# Fitting a minibinder to a Variovorax DUF3806 domain

A tyrosine sits in a loop of the DUF3806 domain-containing protein from Variovorax, offering a broad aromatic face and a hydroxyl group. Around it lie more loop residues, a strand edge rich in acids and helices carrying positive charge. This site is the target of a 78-residue minibinder.

Target sequence: MDRQRAHVAALLQKHRPGHRFQRSPADFAELQSLVDAHVVQNMDTWGLQALGVVFGDALQAANAPLAWCEVTDEFGTDPTLRVGSTSYQVNALTMISKRIERGETVDVLDLANHVKQSVAQATGGKQ

Starting binder: GAKLRKVPKAPESLKIMENAEDSGDLSKFPPELIEAIEEYYRENPSLLKADVSQLGEFEGKIYYIKPRRDGLRIALLR

Backbone model:
Amino acid sequence: MDRQRAHVAALLQKHRPGHRFQRSPADFAELQSLVDAHVVQNMDTWGLQALGVVFGDALQAANAPLAWCEVTDEFGTDPTLRVGSTSYQVNALTMISKRIERGETVDVLDLANHVKQSVAQATGGKQ
Amino acid sequence: GAKLRKVPKAPESLKIMENAEDSGDLSKFPPELIEAIEEYYRENPSLLKADVSQLGEFEGKIYYIKPRRDGLRIALLR
């Protein structure tokens, strides 16, 4: 994931010089600018999922119960954002990439708001 | 009809999983399970939008439900 974080940081620096990812809710707007400008090609799965790594970092910063963990299933081991000790897992890595690959318009803040609602539901609204 | 119930804590181990449907063809699962999952997402649309994988209980069985690129993955744990 660190190579993917570095890649997206370089894309942002090229696209909007002087802008940085802060690992905060401010990052959603920066990600939106990269998505809108189509700086990652639709067939670049690694690059599209790199957007998901940075998105997941911002989600973790915005939602205290979220923590990166590795999940192993019949398809392999993937990083996911687990909601505390619950069985709920936010598949942040592919939330942006799968929608771009489907030809859908991506609204990063709307996705983030749905994650916030899901975290609240998983924790009974306590966090 | 029976409803899909939340399983807030993961079991200590995930030992046995049935093959999931990659094409969105869920015909190998009971129709009443599919209806219960659909109703669950109608009541909890943010979980689908946010690509949340979770455990659910239906009629004494625990299922792993994972949103995927082309649909849902469902696996029976027990």
């Amino acid at each position: 994931m660190d190579r993917q974080r570095a890649h997206v940081a370089a894309l942002l620096q090229k696209h909007r010089p002087g802008h940085r990812f802060q690992r905060s809710p401010a990052d959603f707007a920066e990600l939106q600018s990269l998505v809108d400008a189509h700086v990652v090609q639709n067939m670049d799965t690694w690059g599209l999922q790199a957007l998901g790594v940075v998105f997941g970092d911002a989600l973790q910063a915005a939602n205290a119960p979220l923590a990166w963990c590795e999940v192993t299933d019949e398809f392999g081991t993937d990083p996911t954002l687990r909601v505390g000790s619950t069985s709920y897992q936010v598949n942040a890595l592919t939330m942006i990439s799968k929608r771009i690959e489907r030809g859908e318009t991506v609204d990063v803040l709307d996705l983030a708001n749905h994650v916030k609602q899901s975290v609240a539901q998983a924790t009974g609204g306590k966090q | 009809g029976a409803k899909l119930r939340k399983v807030p804590k993961a079991p200590e181990s995930l030992k046995i999983m049935e093959n999931a449907e990659d094409s969105g063809d869920l015909s190998k699962f009971p129709p009443e399970l599919i209806e219960a999952i659909e109703e669950y997402y109608r009541e909890n649309p943010s979980l689908l939008k946010a690509d949340v994988s979770q455990l659910g209980e239906f009629e004494g069985k625990i299922y792993y439900i994972k949103p995927r690129r082309d649909g849902l993955r469902i696996a029976l744990l027990r």

Nothing here is measured in an assay: every structure and every effect on binding is a model's prediction.

A script picks the substitutions, always in the binder. Each candidate is built on the best design so far, the template, and compared with it.

## Pro67 to His

Pro67, in the binder's third strand, has no steady contact with the target. Is histidine here a predicted upgrade or a downgrade?

An upgrade, and the candidate becomes the template. His67 forms a backbone hydrogen bond to the target's Asn91. Proline lacks an amide hydrogen and restricts the chain, so replacing it plausibly frees the backbone to make this bond.

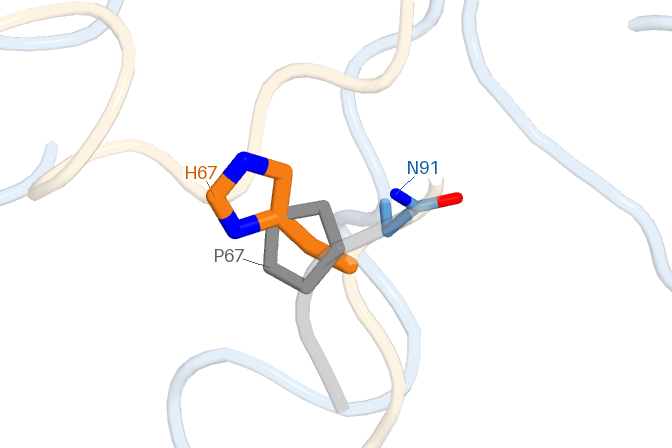
Pro67 to His beside Asn91, with the old side chain gray, the new one orange and target residues blue. Here and below, any dashes link polar atoms that lie close in one sampled model; a bond that most other predictions lack is treated as absent in the text.

## Lys15 to Gly, Asp51 to Val

Both are loop residues. Lys15 has no steady partner, while Asp51 pairs backbones with the target's Asn91, rests against Met95 and forms salt bridges with Lys98 and Arg99. Is predicted binding better, worse or the same?

Far worse, with no convincing bound structure. Valine cannot answer those positive charges, a likely cause, though the flexible glycine may contribute.

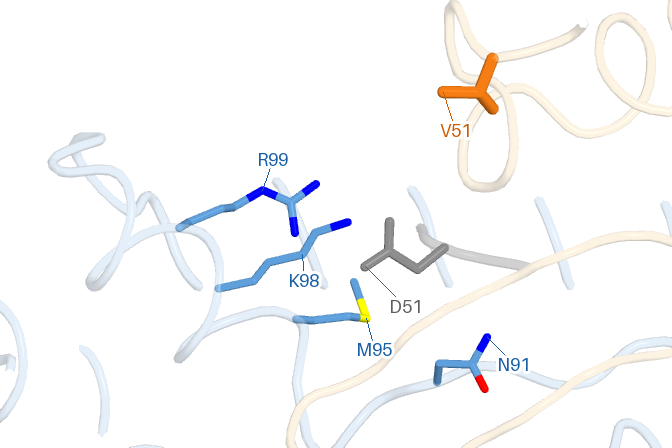
Asp51 to Val, laid onto the earlier pose, with the target's Asn91, Met95, Lys98 and Arg99.

## Ala20 to Gly, Val52 to Phe, Ser53 to Thr

Among these loop residues, Ala20 holds nothing steadily, Val52 leans on the target's Tyr88, and Ser53 pairs backbones with Gln89 and hydrogen-bonds to Asn91. Would the model prefer this candidate?

No, the template is predicted to bind far better, and the candidate cannot be placed reliably. Larger side chains may crowd this close-fitting stretch, but no substitution can be blamed individually.

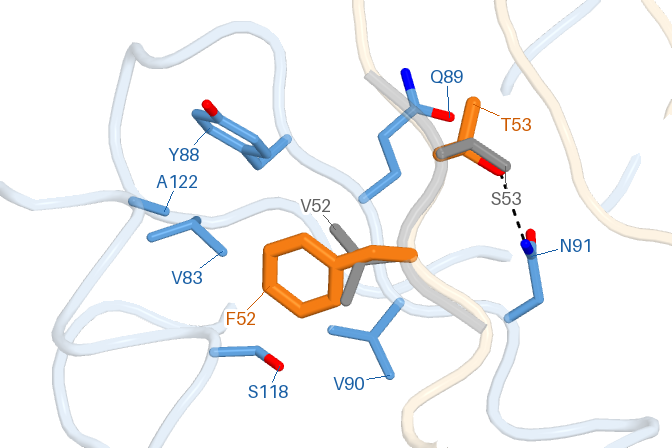
Val52 to Phe and Ser53 to Thr, with target residues including Tyr88, Gln89 and Asn91.

## Lys49 to Arg

Lys49, in the second helix, lies against the target's Leu111 and His114 and makes a backbone hydrogen bond to Arg99, whose like charge is close by. Does arginine gain or lose predicted affinity?

Neither, so lysine stays. Arg49 keeps those contacts and adds a salt bridge to the target's Asp110, which lysine also reaches in the starting design. The two long, positive side chains seem interchangeable.

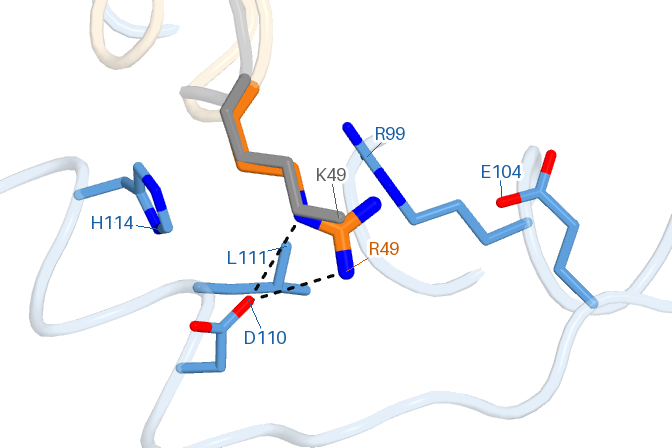
Lys49 to Arg among the target's Arg99, Glu104, Asp110, Leu111 and His114.

## Pro8 to Gln, Glu18 to Thr, Ala50 to Met

Pro8 pairs its loop backbone with the target's Ser87, and Glu18 has no steady partner. Ala50, in the second helix, nestles against the target's His114 and Val115. Is modelled binding tightened or loosened?

Greatly loosened, by the look of it, and no dependable pose emerges. Methionine may be too large for the space alanine fills, although the other substitutions could share responsibility.

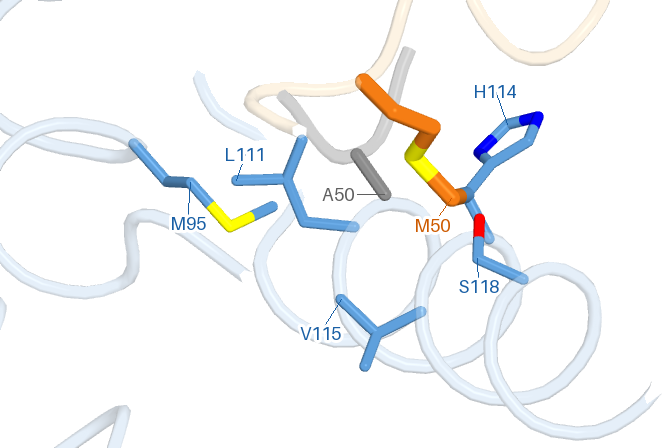
Ala50 to Met with the target's Met95, Leu111, His114, Val115 and Ser118.

## Lys6 to Glu, Ser46 to His, Gln54 to Phe

Lys6, in a loop, grazes the target's Tyr88 and Gln121, while Gln54, in the second strand, grazes Ser87 and Tyr88. Helical Ser46 touches the target's His114 and hydrogen-bonds to Gln117 and, through backbone, Ser118. Is this a predicted upgrade or a downgrade?

Neither; it is a sideways move, and the template stays. Glu6 hydrogen-bonds to the target's Tyr88, Phe54 rests against that ring, and His46 spreads along the target helix to bond with Gln121. The binder's Asp51 loses a backbone bond to Asn91, so gains and losses may cancel.

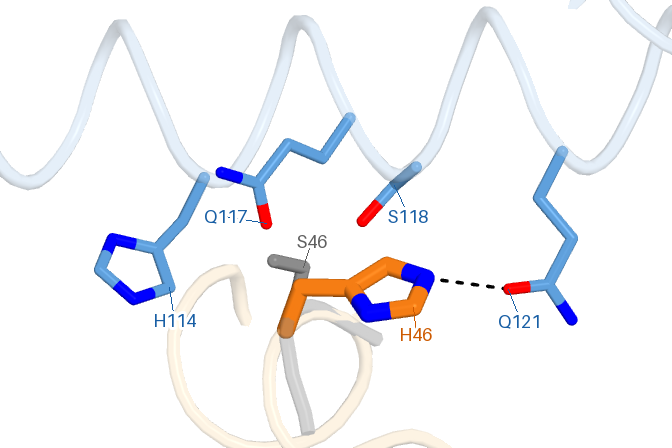
Ser46 to His with the target's His114, Gln117, Ser118 and Gln121.

## Val7 to Met, Ala10 to Gly

In the binder's opening loop, Val7 makes a backbone hydrogen bond to the target's Ser87. Ala10 touches that serine and pairs backbones with Ser85. Does the candidate compute as better, worse or the same?

Worse. Both backbone bonds survive and Gly10 adds one to the target's Arg82, but its packing against Ser87 disappears. Losing that methyl group and loosening the loop may outweigh the new bond, though methionine's effect is not isolated.

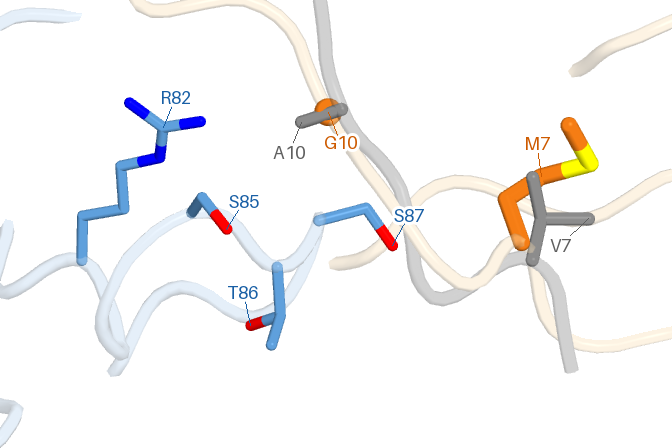
Val7 to Met and Ala10 to Gly with the target's Arg82, Ser85, Thr86 and Ser87.

## Lys9 to Glu, Ala20 to Arg, Asp51 to Gln

Lys9 only brushes the target's Ser85 and Ser87, and Ala20 has no steady contact. Asp51 engages the target's Asn91, Met95, Lys98 and Arg99. Would this candidate be preferred for binding?

No, the template is predicted to bind better. Glu9 and Arg20 find little to hold. Gln51 stays with the target's Asn91 and Met95 and hydrogen-bonds to Thr94, but the salt bridges vanish, as do contacts from the binder's Val7 and Ala50. Together with the valine candidate, this suggests that position 51 needs negative charge, though neither changes it alone.

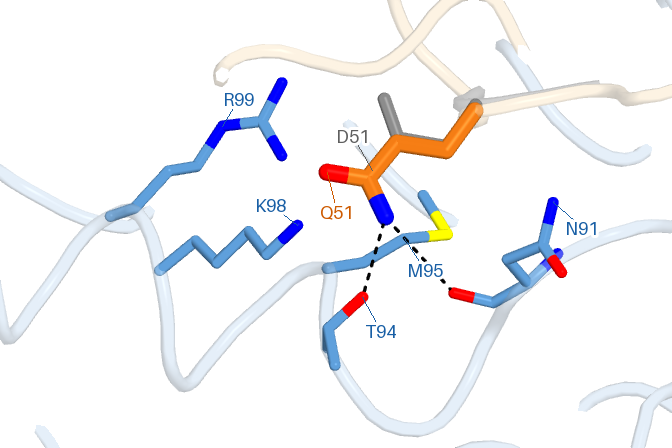
Asp51 to Gln with the target's Asn91, Thr94, Met95, Lys98 and Arg99.

## Val7 to Asn, Gln54 to Ala, Tyr64 to Glu

Val7 has its backbone bond to the target's Ser87, and Gln54 skims Ser87 and Tyr88. Tyr64, in the third strand, hydrogen-bonds to the target's Gln89. Is predicted affinity gained or lost?

Much is lost, and the model cannot settle on a complex. Glutamate lacks tyrosine's reach and brings negative charge toward an acidic region, one possible explanation among these changes.

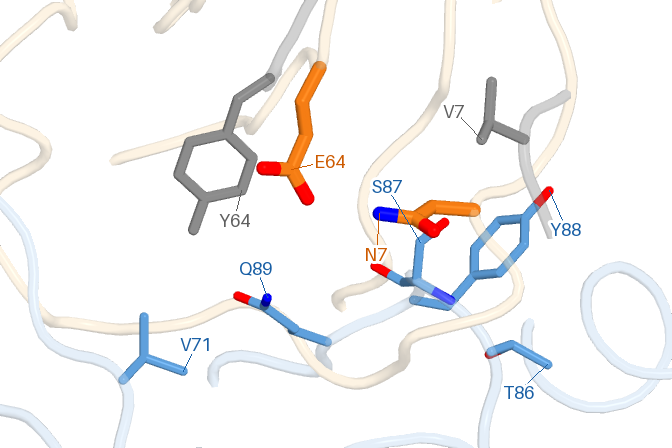
Tyr64 to Glu and Val7 to Asn, laid onto the earlier pose, with the target's Val71, Thr86, Ser87, Tyr88 and Gln89.

## Ala10 to Trp, Glu18 to Asn, Ser46 to His

Ala10 meets the target's Ser85 and Ser87, Glu18 has no regular partner, and Ser46 meets His114, Gln117 and Ser118. Does modelled binding tighten or loosen?

It appears to tighten, making this the template. Trp10 lies against the target's Ser87 but drops the Ser85 bond, and Asn18 stays unengaged. His46 again covers the target helix and bonds to Gln121, while the binder's Arg68 gains a salt bridge to the target's Asp73. Broader packing may help, but His46 also appeared in a sideways move and cannot take sole credit.

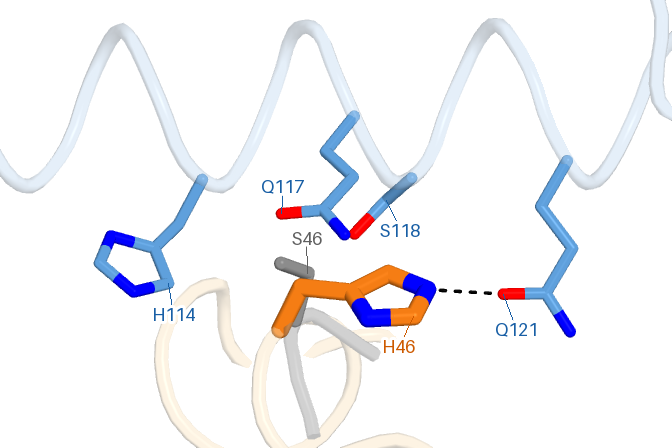
Ser46 to His beside the target's His114, Gln117, Ser118 and Gln121.

## Pro8 to His

Pro8 pairs backbones with the target's Ser87. Does the model see histidine as an upgrade or a downgrade?

Neither, and proline remains. His8 preserves the pairing and also touches the target's Thr86. A bond between backbones can plausibly tolerate different side chains, so the earlier Gln8 need not explain its candidate's result.

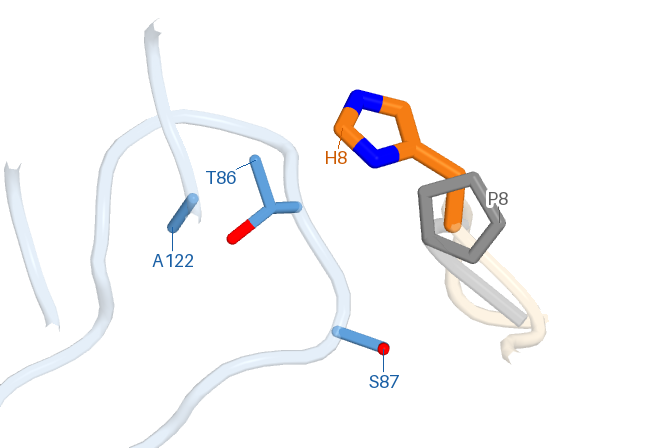
Pro8 to His with the target's Thr86, Ser87 and Ala122.

## Lys6 to Thr, Glu21 to Gln, Gln54 to Asp

Lys6 lightly touches the target's Tyr88 and Gln121, and Glu21, in the first strand, brushes Glu74. Gln54 now rests on the target's Tyr88. Is predicted binding better, worse or unchanged?

Worse. Thr6 and Gln21 have no steady partners. Asp54 keeps the tyrosine contact and hydrogen-bonds to the target's Ser87, but the binder's Pro8 loses its backbone pairing there. The new bond may come at the expense of a more useful one.

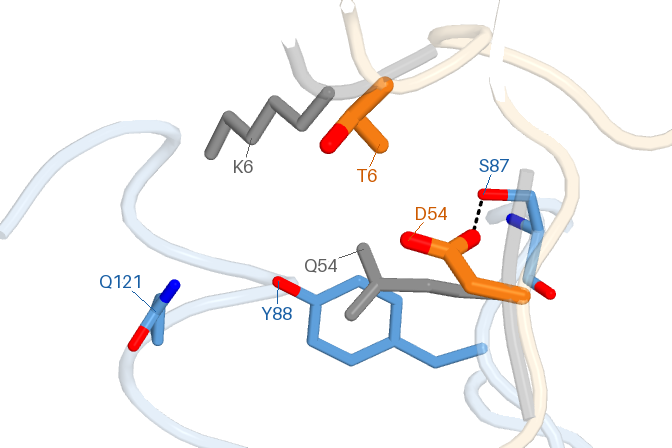
Gln54 to Asp and Lys6 to Thr with the target's Ser87, Tyr88 and Gln121.

## Ile16 to Met, Asp22 to His, Ser27 to Asp

Of the loop residues, Ile16 grazes the target's Thr72 and Ser27 holds nothing steadily. Asp22, in the first strand, sits near the like charges of the target's Asp73 and Glu74. Would the model favor this candidate?

Yes, it is predicted to bind better and becomes the template. None of the new side chains makes a steady contact, yet the binder's Ala20, Ser23 and Tyr64 now engage the target's Glu74, Phe75 and Asp73, respectively. Some bonds to Asn91 and the Arg68 salt bridge go. Relieving repulsion at position 22 probably lets the acidic edge approach, though that change is not tested alone.

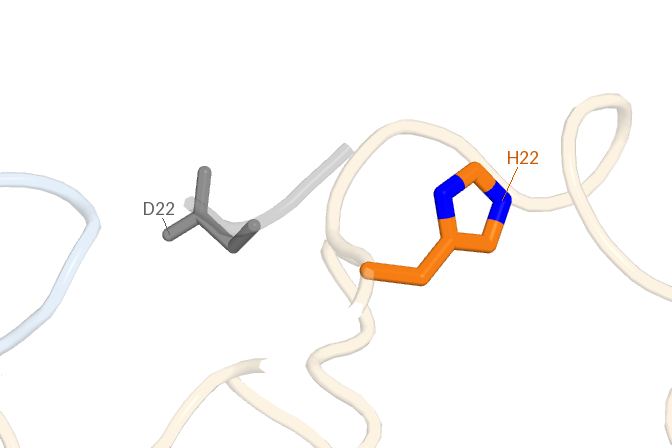
Asp22 to His, with the old binder laid onto the new pose and no target residue near enough to draw.

## His46 to Asp, Arg68 to Ala

His46 covers the target's His114, Gln117 and Ser118 and bonds to Gln121. Arg68, in a loop, hydrogen-bonds to the backbone of the target's Phe75. Does computed affinity rise or fall?

It rises, and both substitutions carry forward. Asp46 hydrogen-bonds to the target's His114 while retaining Gln117 and Ser118, and Ala68 merely skims Lys98. The binder's Ser53 regains Asn91 and Arg69 reaches Thr45, although Lys49 and His67 lose contacts. Aspartate may suit the histidine, or removing arginine may let the loop settle near the target's positive helix.

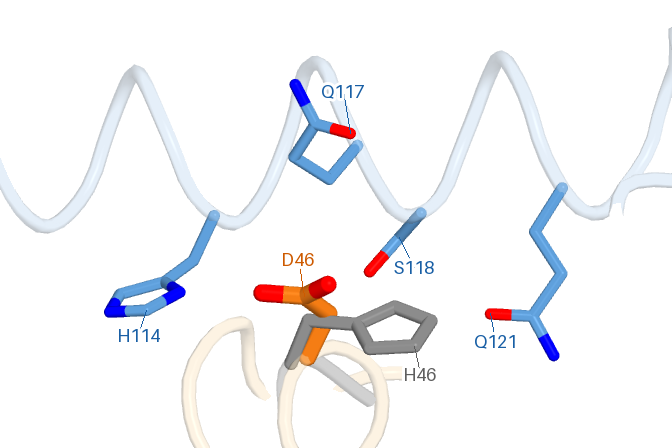
His46 to Asp with the target's His114, Gln117, Ser118 and Gln121.

## Lys9 to Glu, Val52 to Ala, Ala68 to Lys

Lys9 and Ala68 just brush the target's Ser87 and Lys98, respectively, while Val52 sits against Tyr88. Is predicted binding tightened or loosened?

Sharply loosened, it seems, with no trustworthy pose. Alanine may leave a gap beside the tyrosine, and Lys68 may repel the target's Lys98. Position 52 has now been enlarged and shrunk in poorly scoring candidates, hinting that valine's size fits.

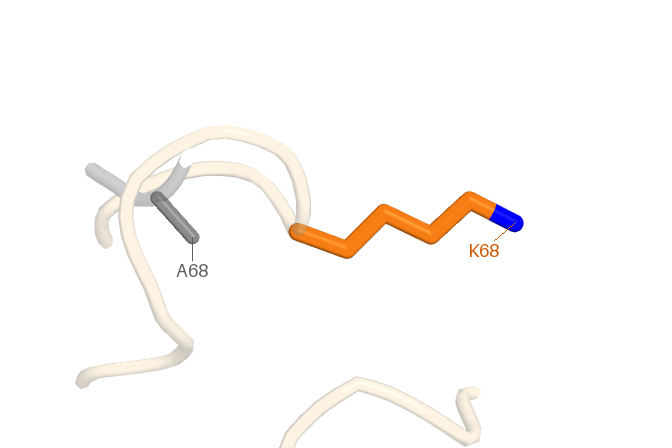
Ala68 to Lys, laid onto the earlier pose, with no target residue near enough to draw.

## Ala20 to Pro

Ala20 now touches the target's Glu74 and makes a backbone hydrogen bond to it. Is proline a predicted upgrade or a downgrade?

A large downgrade. Pro20 only grazes the target's Thr72, and the binder's Ser23 and Tyr64 lose their packing on Phe75 and bond to Asp73, respectively. Contacts regained by Lys49 and Asp51 do not compensate. Proline's rigid ring and missing amide hydrogen likely disrupt the loop's fit along this edge.

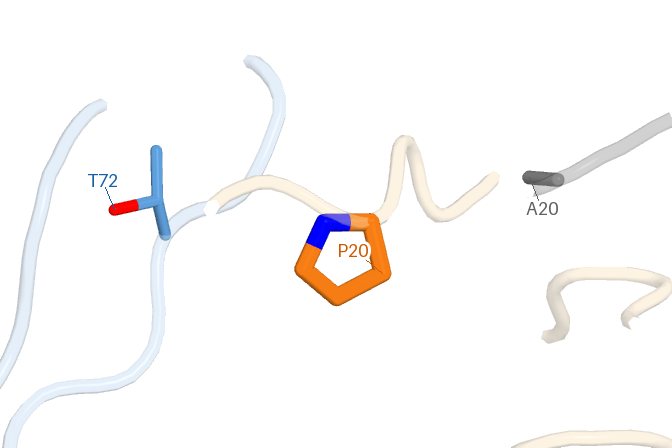
Ala20 to Pro near the target's Thr72, with the old binder laid onto the new pose.

## Ser53 to His, Lys66 to Trp

Ser53 bonds to the target's Gln89 and Asn91. Lys66, in the third strand, lies against the target's Phe75 and forms salt bridges with Asp73 and Asp78. Is the prediction better, worse or the same?

Far worse, with no credible bound arrangement. Tryptophan removes the positive charge facing those acids, and histidine may crowd serine's place. Either could be responsible.

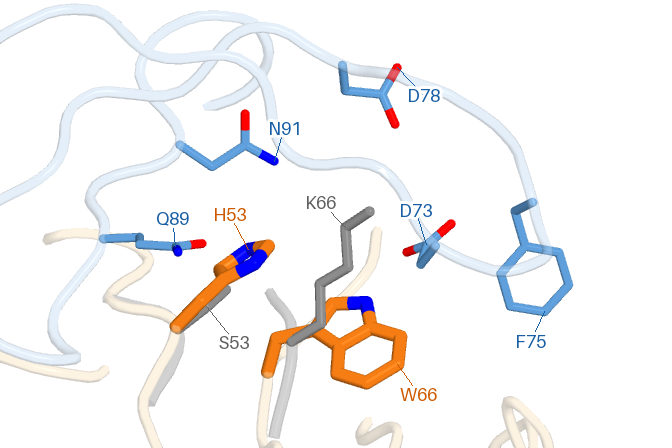
Ser53 to His and Lys66 to Trp with the target's Asp73, Phe75, Asp78, Gln89 and Asn91.

## What this target wants

The best design is the candidate that introduces Asp46 and Ala68, also carrying Trp10, Met16, Asn18, His22, Asp27 and His67. It is predicted to bind far better than the start, with a confidently modelled interface.

Final binder: GAKLRKVPKWPESLKMMNNAEHSGDLDKFPPELIEAIEEYYRENPDLLKADVSQLGEFEGKIYYIKHARDGLRIALLR

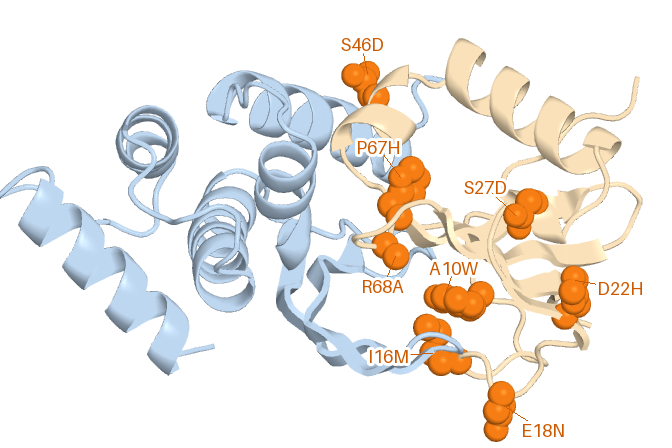
The final complex, with the target pale blue, the binder pale orange and side chains that differ from the start as orange spheres.

The predictions favor a close fit along the target's loop from Ser87 to Asn91. The binder's Val7, Pro8, Asp51 and Ser53 supply backbone bonds, Trp10 and Leu55 cover the target's Ser87, and Leu47, Val52 and Gln54 surround its Tyr88. Against the target's helices, they favor a small Ala50, a hydrogen-bonding Asp46 beside His114, and negative charge at position 51 facing Lys98 and Arg99.

At the target's acidic edge, the predictions favor positive Lys66, aromatic Tyr64 and no acid at binder position 22. Positions 8 and 49 tolerate histidine and arginine, respectively. The clearest thing to avoid is proline at position 20. Evidence from combined substitutions also argues against glycine at 10, extra bulk at 50 or 53, resizing Val52, and removing the charges at 51 and 66.